# Fitting a nanobody to a charged helical surface

A surface that mixes charged and oily side chains poses an awkward chemical problem. Covering the oily ones is favorable, but the charges need new partners to replace the water they lose. Here that surface was a mostly helical site on a stress-response A/B barrel domain-containing protein from Tilletia, and the binder was a nanobody.

Target sequence: MVFIHVVLVKVKPEVASSKLDEFIAHVDSLKSLDVVKEKCTAVGHGPPVIADRAQGFDYGLYTHFNSRADYEVYRDDPAHRDFVRTILAPNTDSVLAYDFDNP

Starting nanobody: AVQLQASGGGFVQPGGSLRLSCAASGFTSPIIVDGWFRQAPGKEREFVSYISSSFGITYYADSVKGRFTISRDNSKNTVYLQMNSLRAEDTATYYCAKYDASSTSNSLDEPDYWGQGTQVTVSS

This is the structural model for those sequences.
């Protein structure tokens, strides 16, 4: 059983126009966190391939876990909480989280 | 009990420098972000700067960019605000703030803890 955590964001216009590379580099730094190395089975991120179908979301991130319990450890980890509060929230206008099990 | 104390304020002439520090104790959860806010008489408290614990990312209000530098000494559990090229409009009470890992808020406008302030006065 794999737990799939998908996050889509709408990047703030000022970030998209002048700070996008910096934002992407900060999102990528999630891969270096100990909790990610220990709990995630996959991590990836990128812009939409077909923007017209993306409903205005312009960047995506996924993390995969062996269980919901491993996701909950990641969710509550101080470094992940730091990521949400200092990288995601200040740079985005909207965040959509879509979680599901993949048998 | 959580205790936060900002210090290092004082009187300084325009163009001068001050270094503020924030000492903290009594936390039972990890602190993920440290911040500085300020409030001038008759005005709303405003954001000055913050620093991420895990990523070292810093943010500054436009009014202080290039003049102020936030830093953290993890070995002393202390956060600093180096203030250079001070101006009259920097006169305010400065407060340190901390953001708790266990908080349900994702907003940087809503710190979980506030310190007692230290007065900075810039005047000739």
């Amino acid at each position: 059983m794999v737990f799939i955590h998908v996050v889509l964001v709408k990047v703030k216009p000022e970030v998209a126009s002048s700070k996008l590379d910096e934002f992407i580099a900060h999102v990528d730094s999630l891969k270096s966190l100990d909790v990610v190395k220990e709990k995630c089975t996959a991590v990836g991120h990128g812009p939409p391939v077909i923007a017209d179908r993306a409903q205005g979301f312009d960047y995506g991130l996924y993390t995969h876990f062996n269980s919901r319990a491993d996701y909950e450890v990641y969710r509550d980890d101080p470094a992940h909480r730091d990521f949400v509060r200092t990288i995601l929230a200040p740079n985005t206008d909207s965040v959509l989280a879509y979680d599901f099990d993949n048998p | 009990a959580v205790q936060l104390q900002a210090s290092g304020g004082g009187f300084v002439q325009p163009g001068g420098s001050l270094r503020l520090s924030c000492a903290a104790s009594g936390f039972t959860s990890p602190i993920i972000v440290d911040g500085w806010f300020r409030q001038a008489p008759g005005k709303e408290r405003e954001f000055v700067s913050y620093i991420s614990s895990s990523f070292g990312i810093t943010y500054y209000a436009d009014s202080v960019k290039g003049r102020f530098t936030i830093s953290r000494d993890n070995s002393k559990n202390t956060v600093y605000l180096q203030m250079n090229s001070l101006r009259a409009e920097d006169t305010a009470t400065y407060y340190c703030a901390k953001y708790d890992a266990s908080s349900t808020s994702n907003s940087l406008d809503e710190p979980d803890y506030w310190g007692q302030g230290t007065q900075v006065t810039v005047s000739s």

All structures and outcomes here were computed by a predictive model, not measured, and real binding may differ. Each trial altered the parent, meaning the best design so far. Numbering runs sequentially along each chain, with no antibody scheme, and residues belong to the nanobody unless assigned to the target.

## The CDR3 and CDR2 loops along the helix

The first trial, p.Ser105Glu in CDR3, was predicted to improve binding. Glutamate kept serine's backbone hydrogen bonds to target Arg81 and Arg85 and also rested against the latter, as Ile32 now did. A negative side chain plausibly suited these positive neighbors, although no salt bridge appeared. The substitution was carried forward.

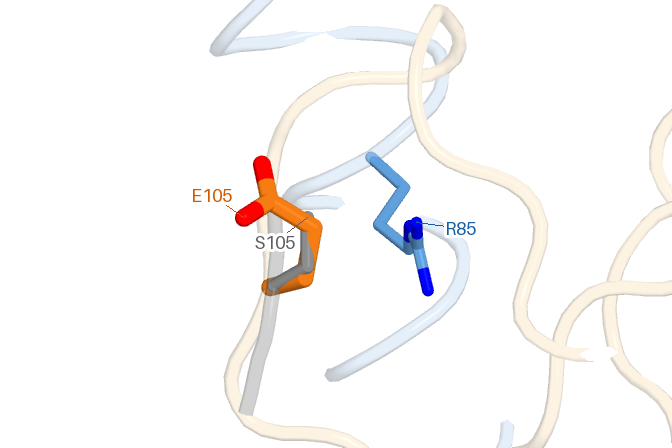
The p.Ser105Glu substitution, with the old side chain gray, the new one orange and target Arg85 blue. Dashes in these pictures mark polar contacts in a single prediction; some don't hold up in repeat predictions, and the text doesn't count them.

Combining p.Ser54Val in CDR2 with p.Asn106Ser in CDR3 ranked far worse. Valine preserved the contacts with target Ala79 and Asp82, whereas the shorter Ser106 lost asparagine's hydrogen bond to target Arg81 and only grazed target Val84. That suggested trouble at position 106, but neither substitution was tested alone.

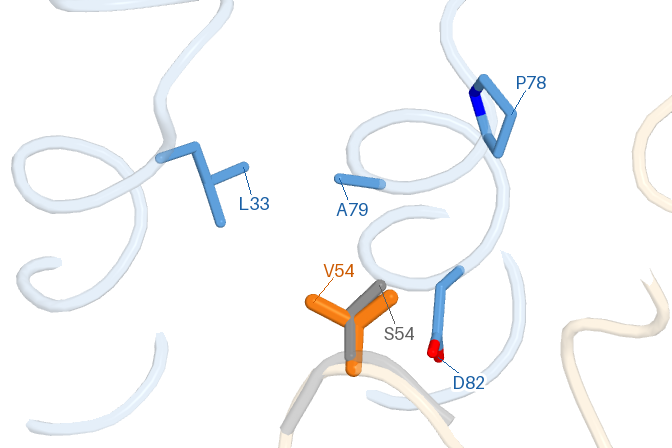
Close-up of p.Ser54Val with target Pro78, Ala79 and Asp82.

Predicted affinity was lower with p.Phe55Ile in CDR2. The phenyl ring had lain against target Ser29, Leu33, Asp82, Phe83 and Ile87. Isoleucine gained a backbone hydrogen bond to target Asp82 but no longer reached target Ser29 or Leu33, so it was probably too small to span this largely hydrophobic patch.

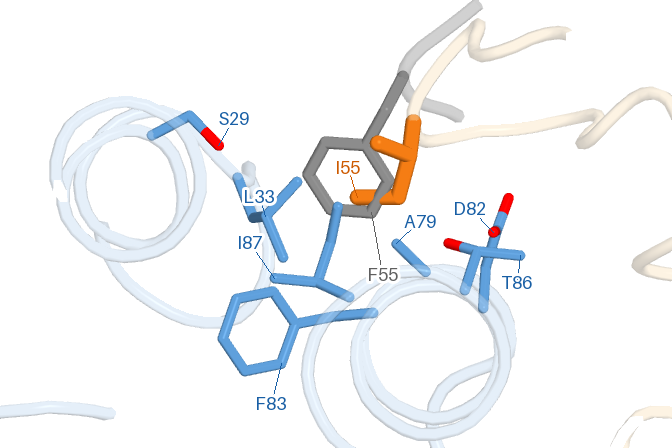
The p.Phe55Ile substitution among target Ser29, Leu33, Phe83 and Ile87.

The CDR3 pair p.Ser103Gly and p.Asn106Asp ranked worse. Asp106 formed a salt bridge with target Arg81, and Gly103 kept its backbone bond there, but Ser107 and Glu110 lost their backbone hydrogen bonds to target Arg85. Either substitution might have shifted the loop enough to outweigh the new charge pair.

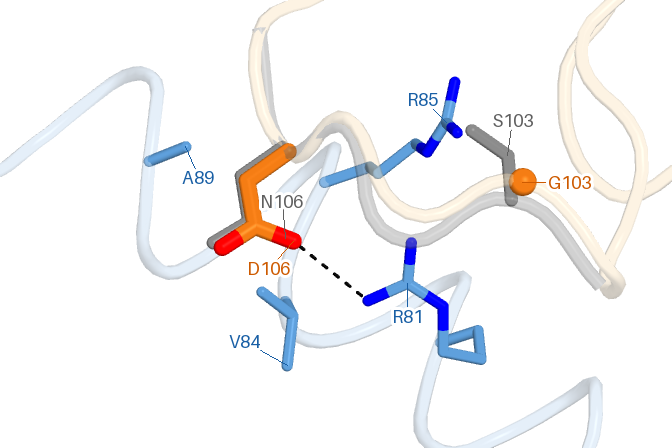
The p.Ser103Gly and p.Asn106Asp substitutions near target Arg81, Val84 and Arg85.

Further along CDR3, p.Leu108Pro was predicted to impair binding. Leucine had leaned on target Arg85, while proline made no lasting contact with the target. New contacts from Tyr59 to target Thr86 and Pro90 apparently did not make up the loss.

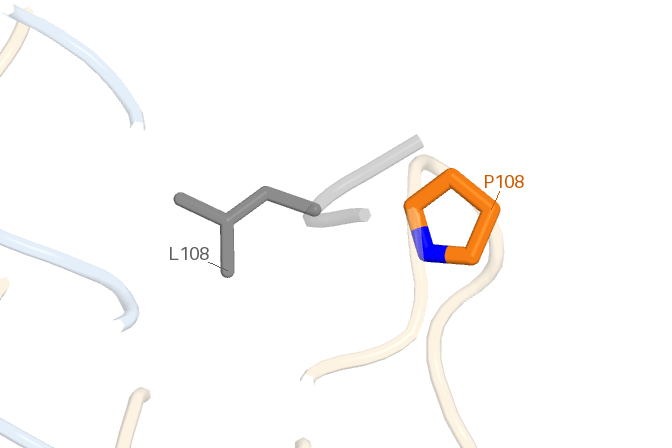
Close-up of p.Leu108Pro, with the old binder laid onto the new pose and no target residue near enough to draw.

## CDR2 around target Asp82 and Thr86

With p.Ser52His, predicted binding was greatly reduced. Serine had hydrogen-bonded to target Asp82 while sitting against target Thr86. The variant could not be placed reliably on the target, so its contacts were unknown, but an imidazole ring may have been too bulky here.

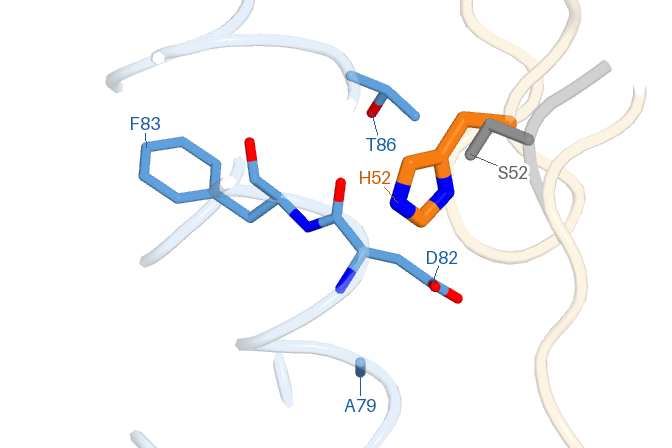
The p.Ser52His substitution beside target Asp82, Phe83 and Thr86.

The next trial, p.Ser54Thr, ranked better and became the parent. Threonine retained serine's contacts with target Ala79 and Asp82, including the backbone bond, and added another hydrogen bond to that aspartate. Its branched side chain may have held the hydroxyl toward the carboxylate, an interaction the similarly shaped valine could not offer.

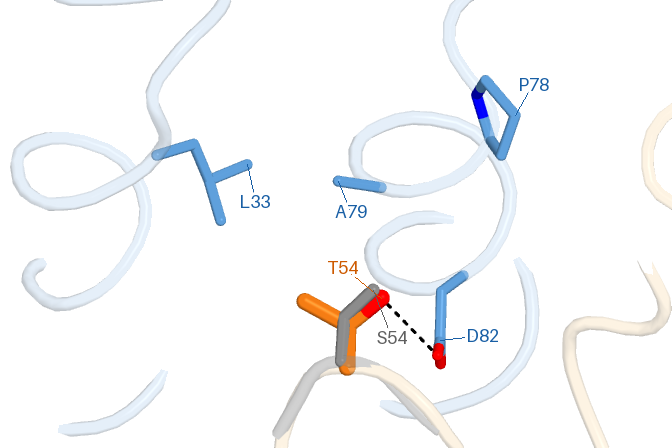
Close-up of p.Ser54Thr with target Pro78, Ala79 and Asp82.

Predicted binding was essentially unchanged by p.Tyr59Phe. Removing the hydroxyl removed a hydrogen bond to the backbone of target Thr86 and left the ring without a persistent contact. That bond seemed to contribute little, and the parent kept its tyrosine.

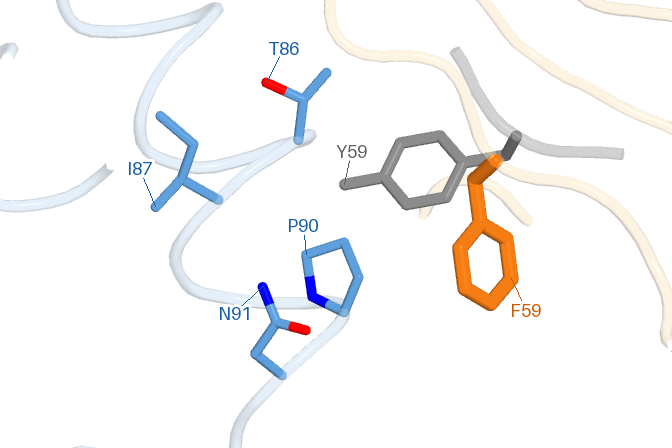
The p.Tyr59Phe substitution near target Thr86, Ile87 and Pro90.

## CDR3 and CDR1 beside the target's arginines

Back in CDR3, p.Glu105Gly lowered predicted affinity. Glycine kept the backbone bond to target Arg85 but lost the side-chain contact there and the backbone bond to target Arg81. Asn106 and Glu110 also lost hydrogen bonds, suggesting that a more flexible loop held its neighbors in place less well.

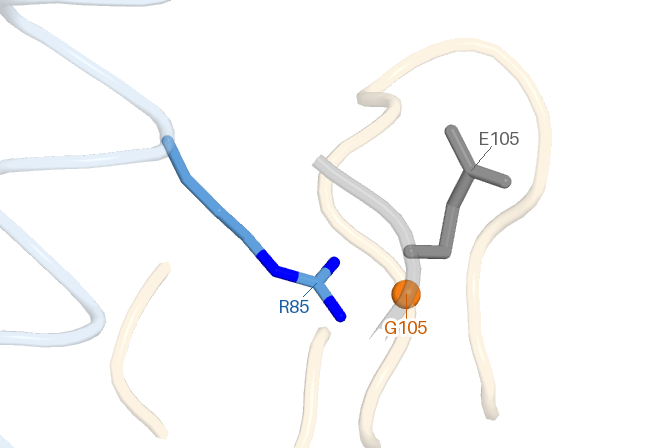
Close-up of p.Glu105Gly with target Arg85.

Together, p.Ser103Gln and p.Asp112Trp ranked far worse. Glutamine preserved the backbone bond to target Arg81, but tryptophan replaced a salt bridge to target Arg85 with a glancing touch. The lost charge pair was the likelier cause, though this trial could not separate the substitutions.

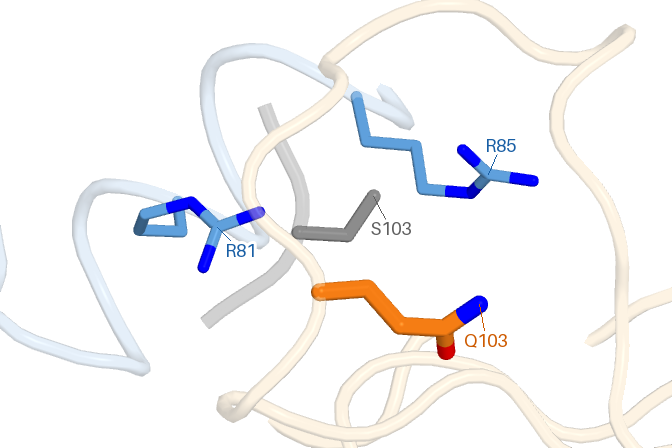
The p.Ser103Gln substitution beside target Arg81 and Arg85.

Pairing p.Val33Tyr in CDR1 with p.Tyr99Asn in CDR3 was predicted to impair binding severely. In the parent, Val33 only brushed target Asp82 and Thr86, while Tyr99 lay against target Arg85. No trustworthy arrangement emerged for the variant, so crowding at position 33 and loss of the ring at 99 remained guesses.

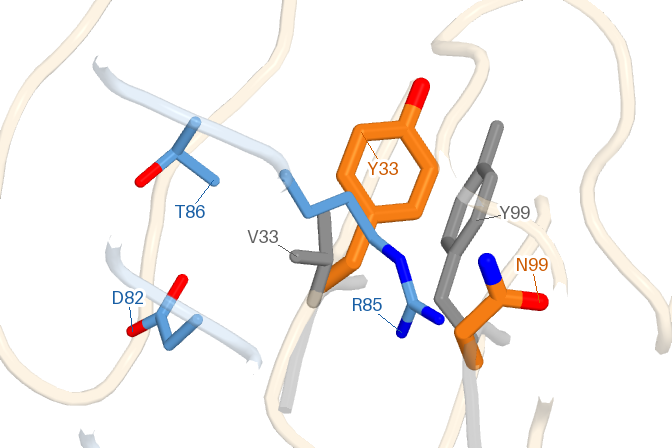
The p.Val33Tyr and p.Tyr99Asn substitutions with target Asp82, Arg85 and Thr86.

## The CDR2 turn

A variant carrying p.Ser52His and p.Ser53Pro ranked far worse. Both serines had hydrogen-bonded to target Asp82, Ser53 through the backbone, and the new complex was too uncertain to interpret. Proline lacks a backbone hydrogen to donate, but His52 alone had already caused a large drop, leaving proline's share unknown.

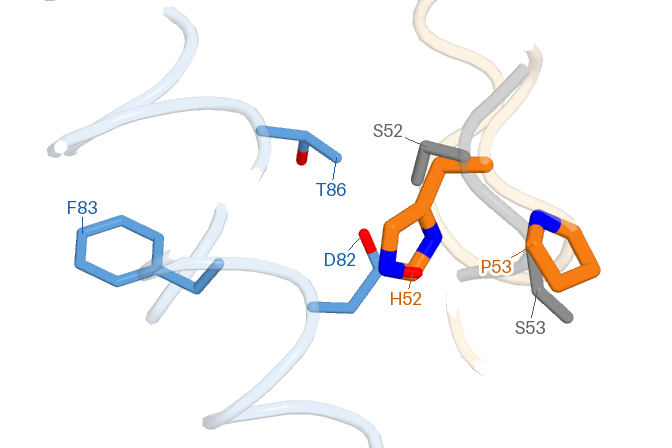
The p.Ser52His and p.Ser53Pro variant laid onto the earlier design's pose, near target Asp82, Phe83 and Thr86.

With p.Ser53Asn and p.Ile57Val, the design ranked about the same, and the parent stayed. Asn53 maintained the backbone bond to target Asp82, while Val57 still touched target His26 but fell short of target Ile87. Both positions appeared tolerant, unless opposing effects had cancelled.

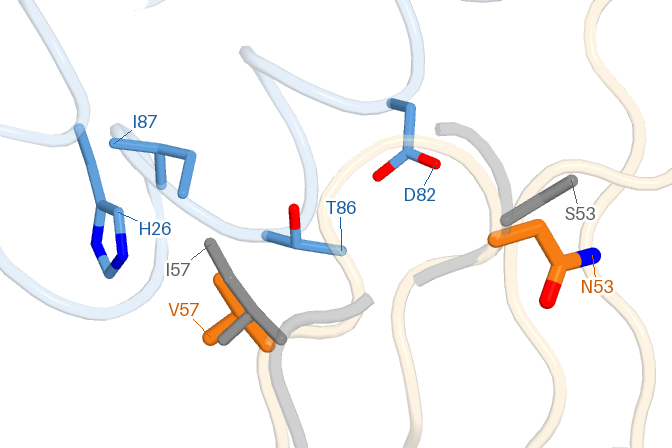
The p.Ser53Asn and p.Ile57Val substitutions with target His26, Asp82 and Ile87.

## Around target Arg85 and Thr86

On its own, p.Asp112Tyr in CDR3 gave much lower predicted affinity. The salt bridge to target Arg85 disappeared, and tyrosine found no stable contact. Glu105 and Asn106 also lost hydrogen bonds to target Arg81, although Ala101 gained one. The aspartate probably anchored the loop as well as balancing the arginine's charge.

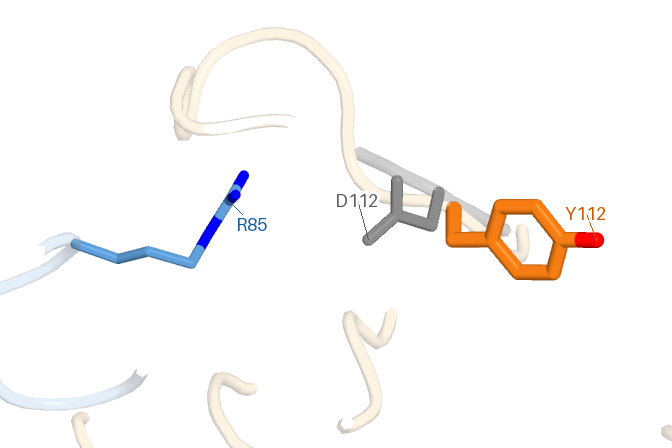
Close-up of p.Asp112Tyr with target Arg85.

The CDR2 pair p.Tyr50Trp and p.Ser53Val improved predicted binding, and both were carried forward. Tyrosine had made no sustained contact, whereas the larger tryptophan reached target Thr86. Val53 kept the backbone bond to target Asp82. The added packing may explain the gain, though neither substitution was isolated. It came despite target Arg85 losing its side-chain contact with Glu105 and its backbone bond with Glu110.

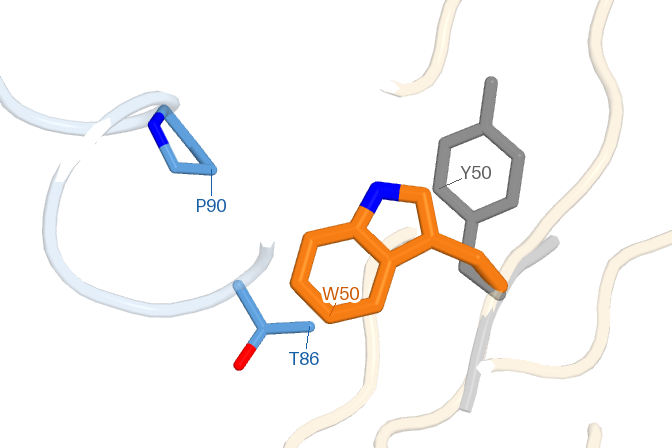
The p.Tyr50Trp substitution beside target Thr86 and Pro90.

## CDR1 and CDR3 across target Pro78 to Arg85

Introducing p.Ile32Pro with p.Asp112Leu sharply reduced predicted binding. Ile32 had nestled against target Pro78, Arg81, Asp82 and Arg85, and Asp112 had supplied the salt bridge. Neither replacement held on to the target. The result matched the other losses of Asp112, so the cost of proline itself was unclear.

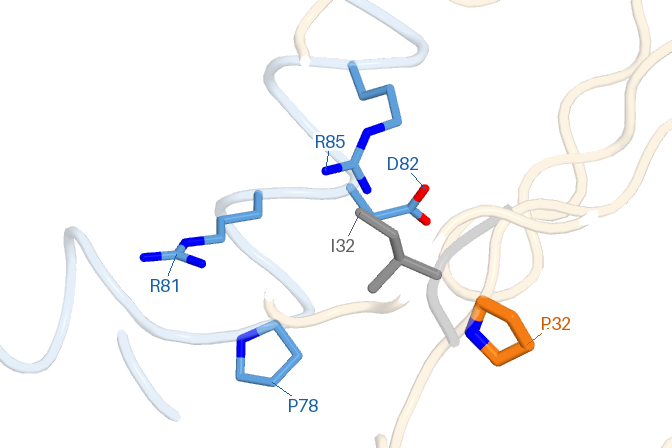
Close-up of p.Ile32Pro with target Pro78, Arg81, Asp82 and Arg85.

The combination of p.Ile32Tyr and p.Thr104Asp ranked far worse. Tyrosine gained a hydrogen bond to target Arg85 but gave up contact with target Pro78 and Arg81, while position 104 stayed at the fringe. Tyr99 lost its contact with target Arg85, and CDR3's hydrogen bonds were reshuffled. Either the bulky ring or the new charge could have disturbed the fit.

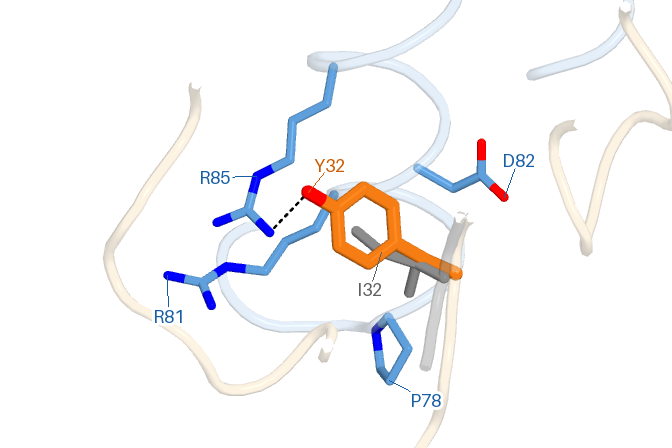
Close-up of p.Ile32Tyr with target Pro78, Arg81, Asp82 and Arg85.

## The whole interface

The best design carried p.Tyr50Trp, p.Ser53Val, p.Ser54Thr and p.Ser105Glu. It ranked far better than the starting nanobody, and its interface was predicted with confidence.

Final sequence: AVQLQASGGGFVQPGGSLRLSCAASGFTSPIIVDGWFRQAPGKEREFVSWISVTFGITYYADSVKGRFTISRDNSKNTVYLQMNSLRAEDTATYYCAKYDASSTENSLDEPDYWGQGTQVTVSS

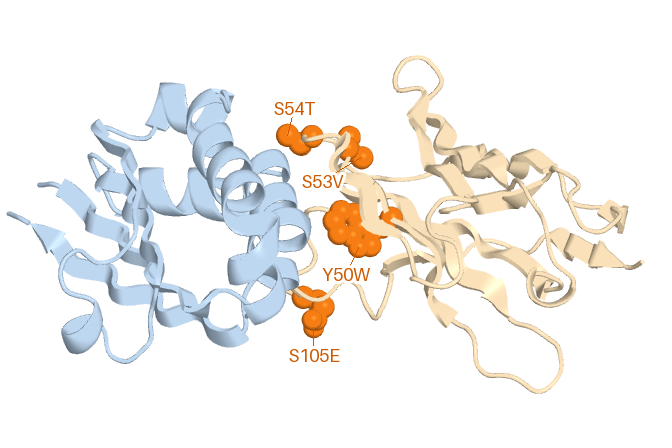
The final complex, with the target pale blue, the binder pale orange and side chains that differ from the start as orange spheres.

Around target Arg81 and Arg85, the predictions favored well-placed acidic side chains and an intact network of CDR3 hydrogen bonds. Asp112 was the clearest case, since every variant lacking its salt bridge ranked far worse. Glutamate was preferred to serine or glycine at 105, and leucine to proline at 108. Negative charge was no general remedy, as the pairs that put aspartate at 104 or 106 lost ground.

Around target Asp82, the predictions favored small hydroxyl-bearing side chains, Ser52 and Thr54. Position 53 bonded through the backbone and accepted serine, asparagine or valine. The hydrophobic patch suited the reach of Phe55, and Trp50, tested only alongside Val53, added packing against target Thr86. Ile32, Tyr99 and Asn106 looked worth keeping, though that evidence came only from paired substitutions.

The changes to avoid, on these predictions, were bulk at 52, a smaller side chain at 55, glycine at 105, proline at 108 and loss of the negative charge at 112.